Interviewer: The target is the bacterial UPF0102 protein A3F13_00320.

Target sequence: MSVDLEKNTVVIGNLAEEDACQFLKKQGLIFVEKNFTVYDQNGKKNGEIDLIMRDGDYHVFIEVKTRSNPNYGNSLEMISKQKIARIIRTATRFLQHGDLLDNTYCRFDVIGISQSLEKPNTQTITWIKDAFQVQY

Starting binder: DDESYENLTVEELKRILSRRFGDLADFLNIPVRKLADSDKDEISVPDYFEVARYNNDTGEYITYQLALKLRKDEDGKAEVVSVKIEKLN

Co-folded model of the target and the binder:
Amino acid sequence: MSVDLEKNTVVIGNLAEEDACQFLKKQGLIFVEKNFTVYDQNGKKNGEIDLIMRDGDYHVFIEVKTRSNPNYGNSLEMISKQKIARIIRTATRFLQHGDLLDNTYCRFDVIGISQSLEKPNTQTITWIKDAFQVQY
Amino acid sequence: DDESYENLTVEELKRILSRRFGDLADFLNIPVRKLADSDKDEISVPDYFEVARYNNDTGEYITYQLALKLRKDEDGKAEVVSVKIEKLN
């Protein structure tokens, strides 16, 4: 997507999410949804999934990380237990909404995207499958 | 193209991955956390993650897979038993 960048509020994360989606499509996954969001009873955001894909029988819930701004970028050490729980709850809501809870396998992956400073036309995409799991 | 290393600190592995793949060292914290949360003293992750290098000029991906074995030392800290890096295509 060639977006007019004069909006100034376009998050670099949106571009990384598209890059992750295109990479995963080339790996054979099927796009389902982007930026799925749930709200609590007071209308406040209660969770968000960056990207949802299908990998065979699995629904794959994907957190996308970028390092294009190293001063403000997230690291994997920064994914708190609270954020993991929120992601899992949000994914559960997605499956319930689609009446899929008993009919699919699910997995939680992380995609990291960075640009090479030494090779400016080269992008590194790190795909960590099954990065965290539901604790029962 | 295939490489393997044994008996590293986590910091040594981070430096190797940074030299080879650039910005990937922070992703090692996922398996380190899994080890710390585990009842076991050692874990193996034979397909820990895949790294793709995408060339914008050619549109080609070169994909590598990392297999990782981690162990807790006497202080409960993670150390690297082995890492294998294999080119997939």
């Amino acid at each position: 997507m060639s977006v007019d960048l004069e909006k100034n509020t376009v998050v670099i994360g949106n571009l990384a999410e598209e890059d992750a989606c295109q990479f995963l499509k080339k790996q054979g996954l099927i796009f389902v949804e982007k930026n799925f969001t749930v709200y609590d009873q007071n209308g406040k955001k209660n969770g968000e999934i960056d990207l949802i894909m299908r990998d065979g029988d699995y629904h794959v819930f994907i957190e996308v990380k970028t390092r294009s701004n190293p001063n403000y970028g997230n690291s994997l050490e920064m994914i708190s237990k609270q954020k993991i729980a929120r992601i899992i709850r949000t994914a559960t809501r997605f499956l319930q909404h689609g009446d899929l809870l008993d009919n699919t396998y699910c997995r939680f992956d992380v995609i990291g995207i960075s640009q090479s400073l030494e090779k400016p036309n080269t992008q590194t995409i790190t795909w960590i499958k099954d990065a965290f799991q539901v604790q029962y | 193209d295939d490489e393997s290393y044994e008996n590293l600190t986590v910091e040594e592995l981070k430096r190797i991955l940074s030299r080879r793949f650039g910005d990937l060292a922070d992703f090692l914290n996922i398996p380190v956390r899994k080890l710390a949360d585990s009842d076991k003293d050692e874990i193996s992750v034979p397909d820990y993650f895949e790294v793709a290098r995408y060339n914008n000029d050619t549109g080609e991906y070169i994909t590598y897979q990392l297999a990782l074995k981690l162990r807790k030392d006497e202080d409960g800290k993670a150390e690297v038993v082995s890492v294998k890096i294999e080119k997939l295509n």

Designer: Every structure and binding effect here is computed, not measured.

Interviewer: The binder's Arg33, in helix 2, hydrogen-bonds to the backbone of target Ile79. How does Arg33Gln stack up against the starting parent?

Designer: Roughly level in predicted binding, so the parent stays. Gln33 gives up that bond and rests against target Met78, which may compensate.

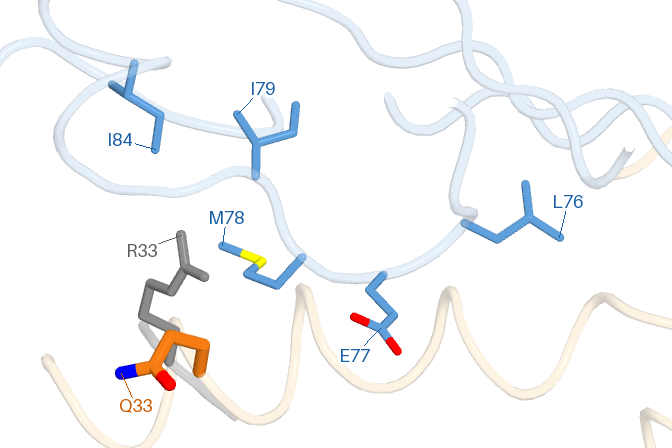
Arg33Gln near target Met78 and Ile79, with the old side chain gray, the new one orange and target residues blue. Each close-up shows one of several predicted models, with close polar atoms joined by dashes; a bond that most other predictions lack is treated as absent in the text.

Interviewer: Binder Phe27, in helix 2, contacts target Leu76, Val110, Gly112, Thr126 and Ile128. Binder Glu50, in strand 3, pairs with target Trp127's backbone and salt-bridges Lys129. Do Phe27Leu and Glu50Lys improve the fit?

Designer: No, predicted binding is about unchanged. Leu27 keeps target Leu76, Thr126 and Ile128. Lys50 loses the salt bridge but leans on target Trp127 and retains the backbone bond, which apparently suffices.

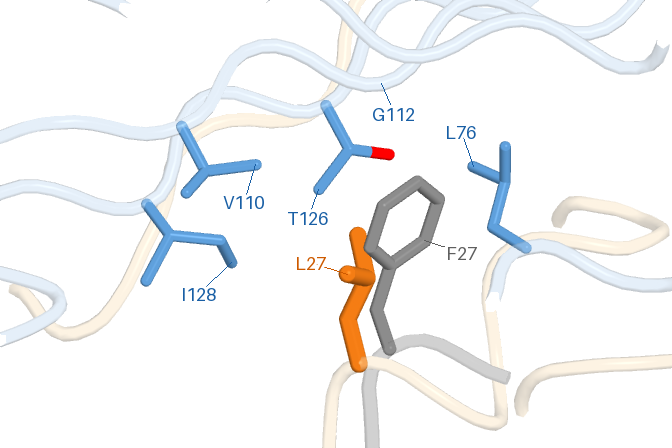
Phe27Leu among target Leu76, Val110, Gly112, Thr126 and Ile128.

Interviewer: Leu24, in a binder loop, lies against target Thr126. Is Leu24Ile likely to hurt?

Designer: No, it is predicted to help, and this candidate becomes the parent. Ile24 only grazes target Thr124 and Thr126, so the contacts don't explain the gain.

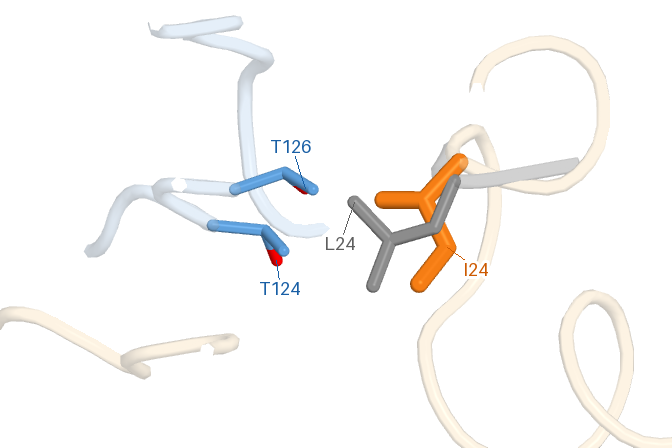
Leu24Ile beside target Thr124 and Thr126.

Interviewer: In binder helix 2, Ile30 nestles against target Val110, Ile128 and Ala131, while Lys34 hydrogen-bonds to target Asp130's backbone. After Ile30Phe and Lys34Tyr, how well does it bind?

Designer: Less well, by prediction. Phe30 trades target Ala131 for Ile79, and Tyr34 loses the hydrogen bond, just brushing target Gln133 and Tyr136. The rings may fit poorly, but neither swap can be blamed alone.

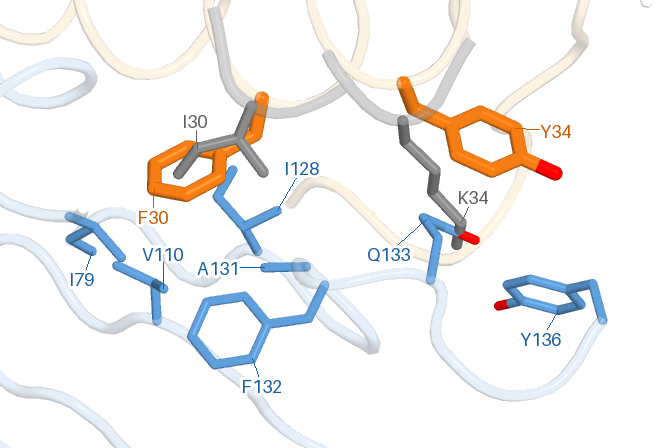
Ile30Phe and Lys34Tyr near target Ile79, Val110, Ile128, Gln133 and Tyr136.

Interviewer: True or false: Ile30Met alone, at that same hydrophobic patch, would cost some binding.

Designer: True, predicted binding drops. Met30 reaches target Ile79 and keeps Ile128, but leaves Val110 and Ala131. Binder Asn56 also loses its backbone bond to target Asn121. Compact, branched isoleucine seems to fit better than either longer replacement.

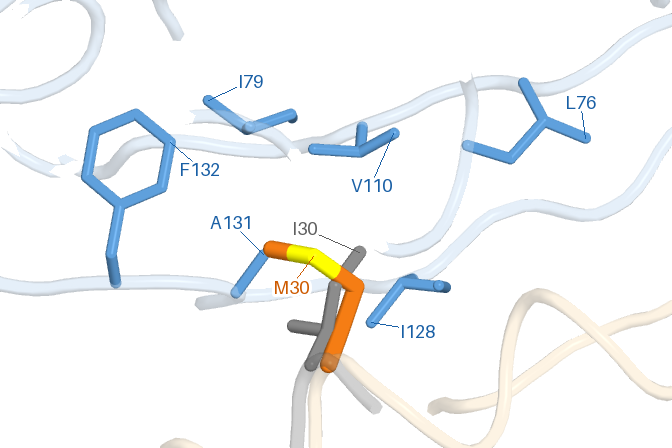
Ile30Met among target Ile79, Val110, Ile128 and Ala131.

Interviewer: Gain, loss or no change from Lys34Arg, replacing the lysine bonded to target Asp130?

Designer: Essentially no change is predicted. Arg34 merely skims target Lys129, Asp130, Ala131 and Gln133, suggesting the lost hydrogen bond matters little.

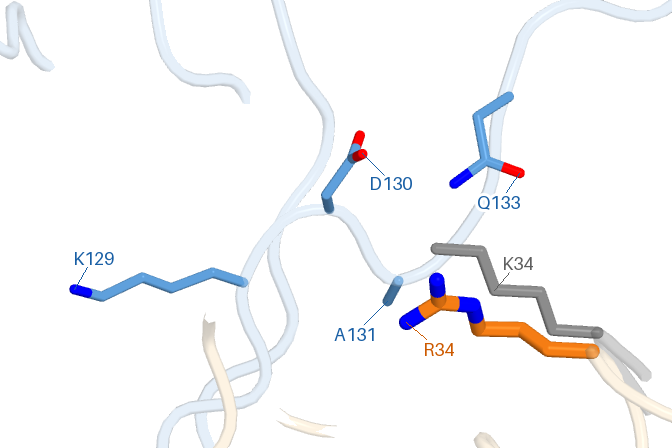
Lys34Arg near target Lys129, Asp130, Ala131 and Gln133.

Interviewer: Arg53, in binder strand 3, makes only glancing contact with target Glu118 and Gln123. How does Arg53Glu compare with the parent?

Designer: Ahead in predicted binding, so the swap is kept. Glu53 forms a salt bridge with target Lys119, and reversing the charge probably suits that positive neighbor.

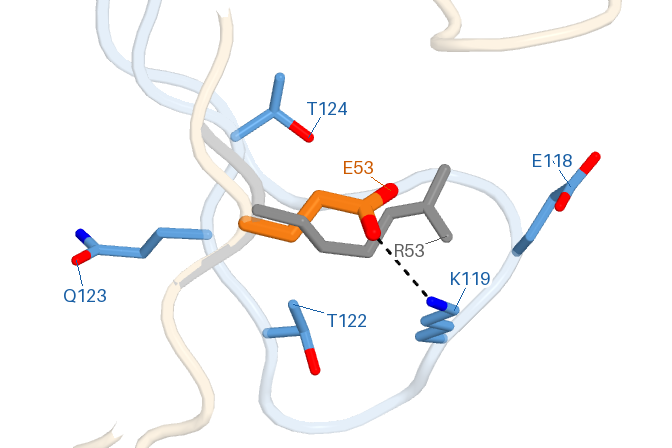
Arg53Glu near target Glu118, Lys119 and Gln123.

Interviewer: On the same strand, Val51 lightly touches target Thr124, Ile125 and Thr126. Does Val51Asn improve complementarity?

Designer: No, predicted binding becomes far worse. Asn51 hydrogen-bonds to target Thr126 and the Ile125 backbone, but binder Tyr48 loses its hold on target Lys129. Asparagine suits strands less than valine does and is costly to strip of water, which may outweigh the new bonds.

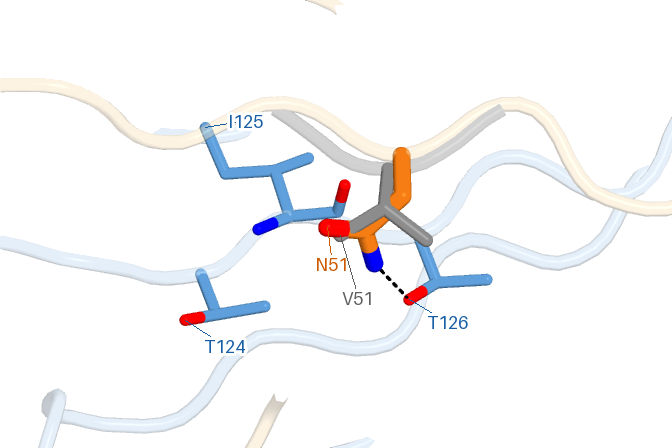
Val51Asn facing target Thr124, Ile125 and Thr126.

Interviewer: Binder Phe27 now contacts target Gly112 and Thr126, and the binder's loop residue Asn56 bonds twice to target Asn121's backbone. Are Phe27Met and Asn56Lys likely to hurt?

Designer: No, they are predicted to help, and both enter the parent. Met27 adds target Leu76 and Ile128. Lys56 keeps the backbone pairing, touches target Gln123 and hydrogen-bonds to Gln115. Flexible side chains may settle better here, though the credit can't be divided.

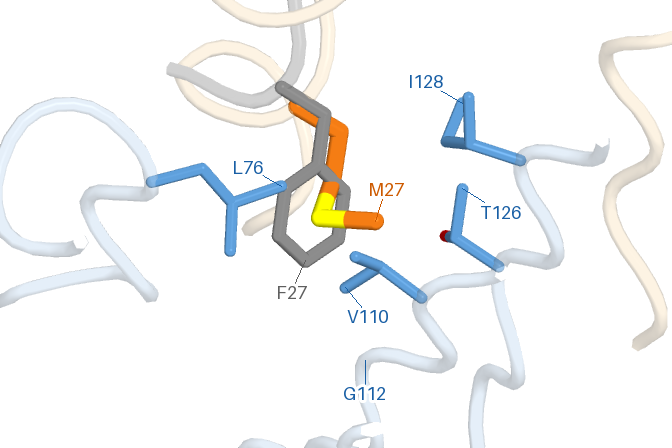
Phe27Met among target Leu76, Gly112, Thr126 and Ile128.

Interviewer: Tyr48, in a binder loop, rests on target Lys129 and pairs with its backbone. Tyr54, in binder strand 3, pairs with target Gln123's backbone. After Tyr48Gly and Tyr54Gln, how well does it bind?

Designer: Better, by prediction, so both carry forward. The backbone bonds survive, Gln54 adds a hydrogen bond to target Gln123, and binder Lys56 gains a salt bridge to target Asp19. These polar links may explain the pair's gain.

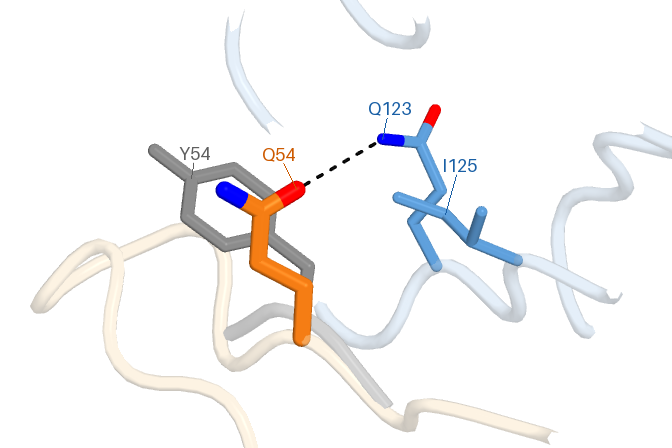
Tyr54Gln beside target Gln123 and Ile125.

Interviewer: Binder loop residue Asp47 grazes target Lys129, and Phe49, in binder strand 3, covers target Thr126 and Ile128. True or false: Asp47Tyr with Phe49Tyr would cost binding.

Designer: False; predicted binding is retained, and the parent stays. Tyr47 finds no lasting contact, while Tyr49 covers the same two residues, presumably because the ring is preserved.

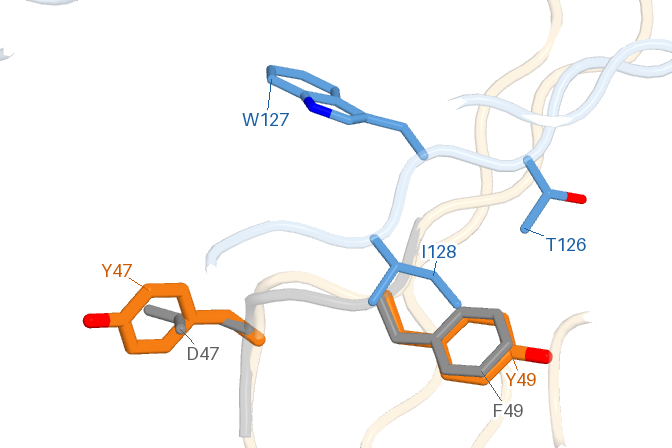
Phe49Tyr and Asp47Tyr with target Thr126, Trp127 and Ile128.

Interviewer: Binder Asp26, in helix 2, hydrogen-bonds to target Ser75, as binder loop residue Asp57 does to target Asn121. Gain, loss or no change from Asp26Thr with Asp57Tyr?

Designer: No real change is predicted. Thr26 has no steady partner, and Tyr57 simply leans on target Asn121. Neither hydrogen bond appears essential.

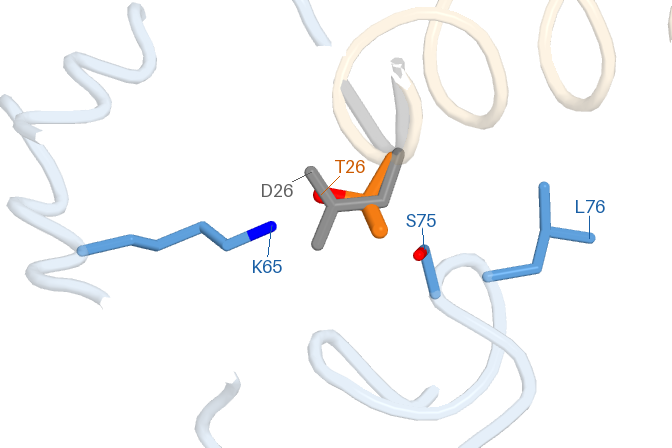
Asp26Thr near target Lys65, Ser75 and Leu76.

Interviewer: Binder Gly48 pairs with target Lys129's backbone, while Phe49 sits on target Thr126 and Ile128. How does Gly48Phe with Phe49Ser stack up?

Designer: Far behind the parent in predicted binding. Phe48 touches target Ile128 but loses the backbone bond. Ser49 bonds to target Trp127's backbone, without the ring's packing. Either loss could be responsible.

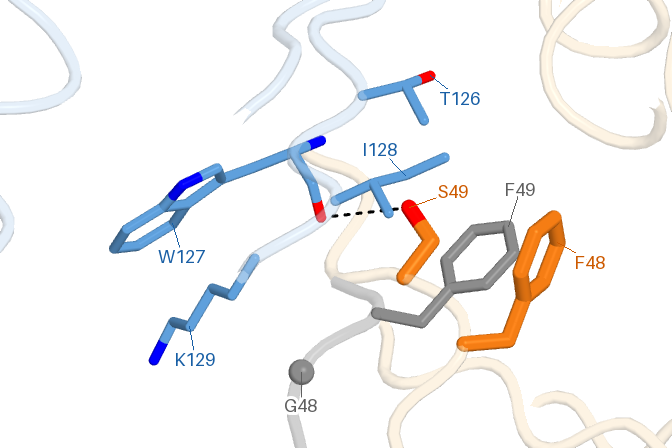
Gly48Phe and Phe49Ser along target Thr126, Trp127, Ile128 and Lys129.

Interviewer: Asn55, in binder strand 3, hardly reaches target Asn121. Does Asn55Gly improve the fit?

Designer: No, predicted binding stays about level. Gly55 is similarly peripheral. Binder Lys56 and Asp57 lose their respective links to target Asp19 and Asn121, so those may contribute little.

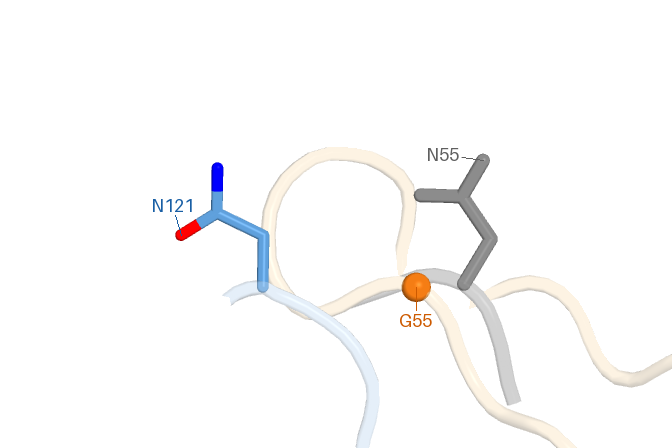
Asn55Gly beside target Asn121.

Interviewer: Binder Arg33 touches target Met78 and bonds to Ile79's backbone, while binder Lys34 bonds to target Asp130. Are Arg33Leu and Lys34Arg likely to hurt?

Designer: No, the predicted interaction stays about the same. Leu33 only brushes target Ile79 and Ile84, and Arg34 again skims the loop around target Asp130. Both bonds again look dispensable.

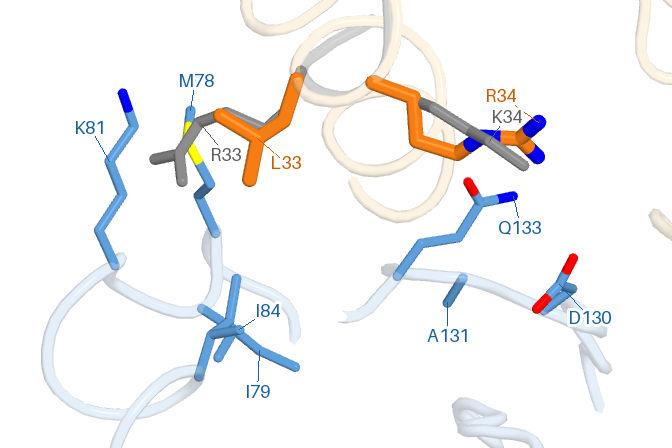
Arg33Leu and Lys34Arg near target Met78, Ile79, Ile84 and Asp130.

Interviewer: Ala52, in binder strand 3, touches target Phe23 and pairs with Ile125's backbone. After Ala52Leu, how well does it bind?

Designer: Less well, by prediction. Leu52 keeps those contacts and adds packing against target Ile125, but binder Glu50 stops leaning on target Trp127, and binder Lys56 loses its salt bridge. The extra bulk may disturb the strand's seating.

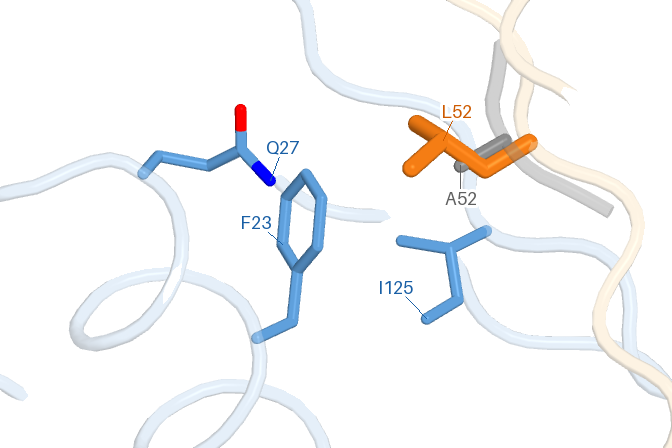
Ala52Leu near target Phe23, Gln27 and Ile125.

Interviewer: Which candidate ranks highest?

Designer: The one carrying Leu24Ile, Phe27Met, Tyr48Gly, Arg53Glu, Tyr54Gln and Asn56Lys. It is predicted to bind far better than the start, with a confidently modelled interface.

Its sequence: DDESYENLTVEELKRILSRRFGDIADMLNIPVRKLADSDKDEISVPDGFEVAEQNKDTGEYITYQLALKLRKDEDGKAEVVSVKIEKLN

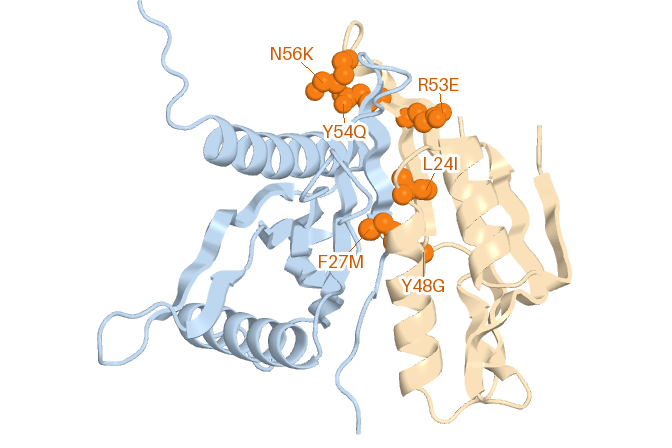
The final complex, with the target pale blue, the binder pale orange and side chains that differ from the start as orange spheres.

Interviewer: What does this target want from a binder?

Designer: The predictions favor backbone pairing from binder positions 48, 50, 52, 54 and 56 to target Lys129, Trp127, Ile125, Gln123 and Asn121. Along that binder stretch, they favor an aromatic ring at 49, valine at 51, small alanine at 52 and glutamate at 53, although its salt bridge does not persist in the final model.

Binder helix 2 supplies hydrophobic packing around target Ile128, through Met27 and compact Ile30, and isoleucine is preferred at nearby loop position 24. The binder's Met27 and Lys56 are supported only as a pair, as are Gly48 and Gln54. Its positions 26, 33, 47, 55 and 57 tolerate the swaps tried, and 34 accepts arginine.

The predictions disfavor longer side chains at binder positions 30 and 52, asparagine at 51, and phenylalanine at 48 combined with serine at 49. Extra hydrogen bonds seem a poor trade for strand pairing and snug hydrophobic packing.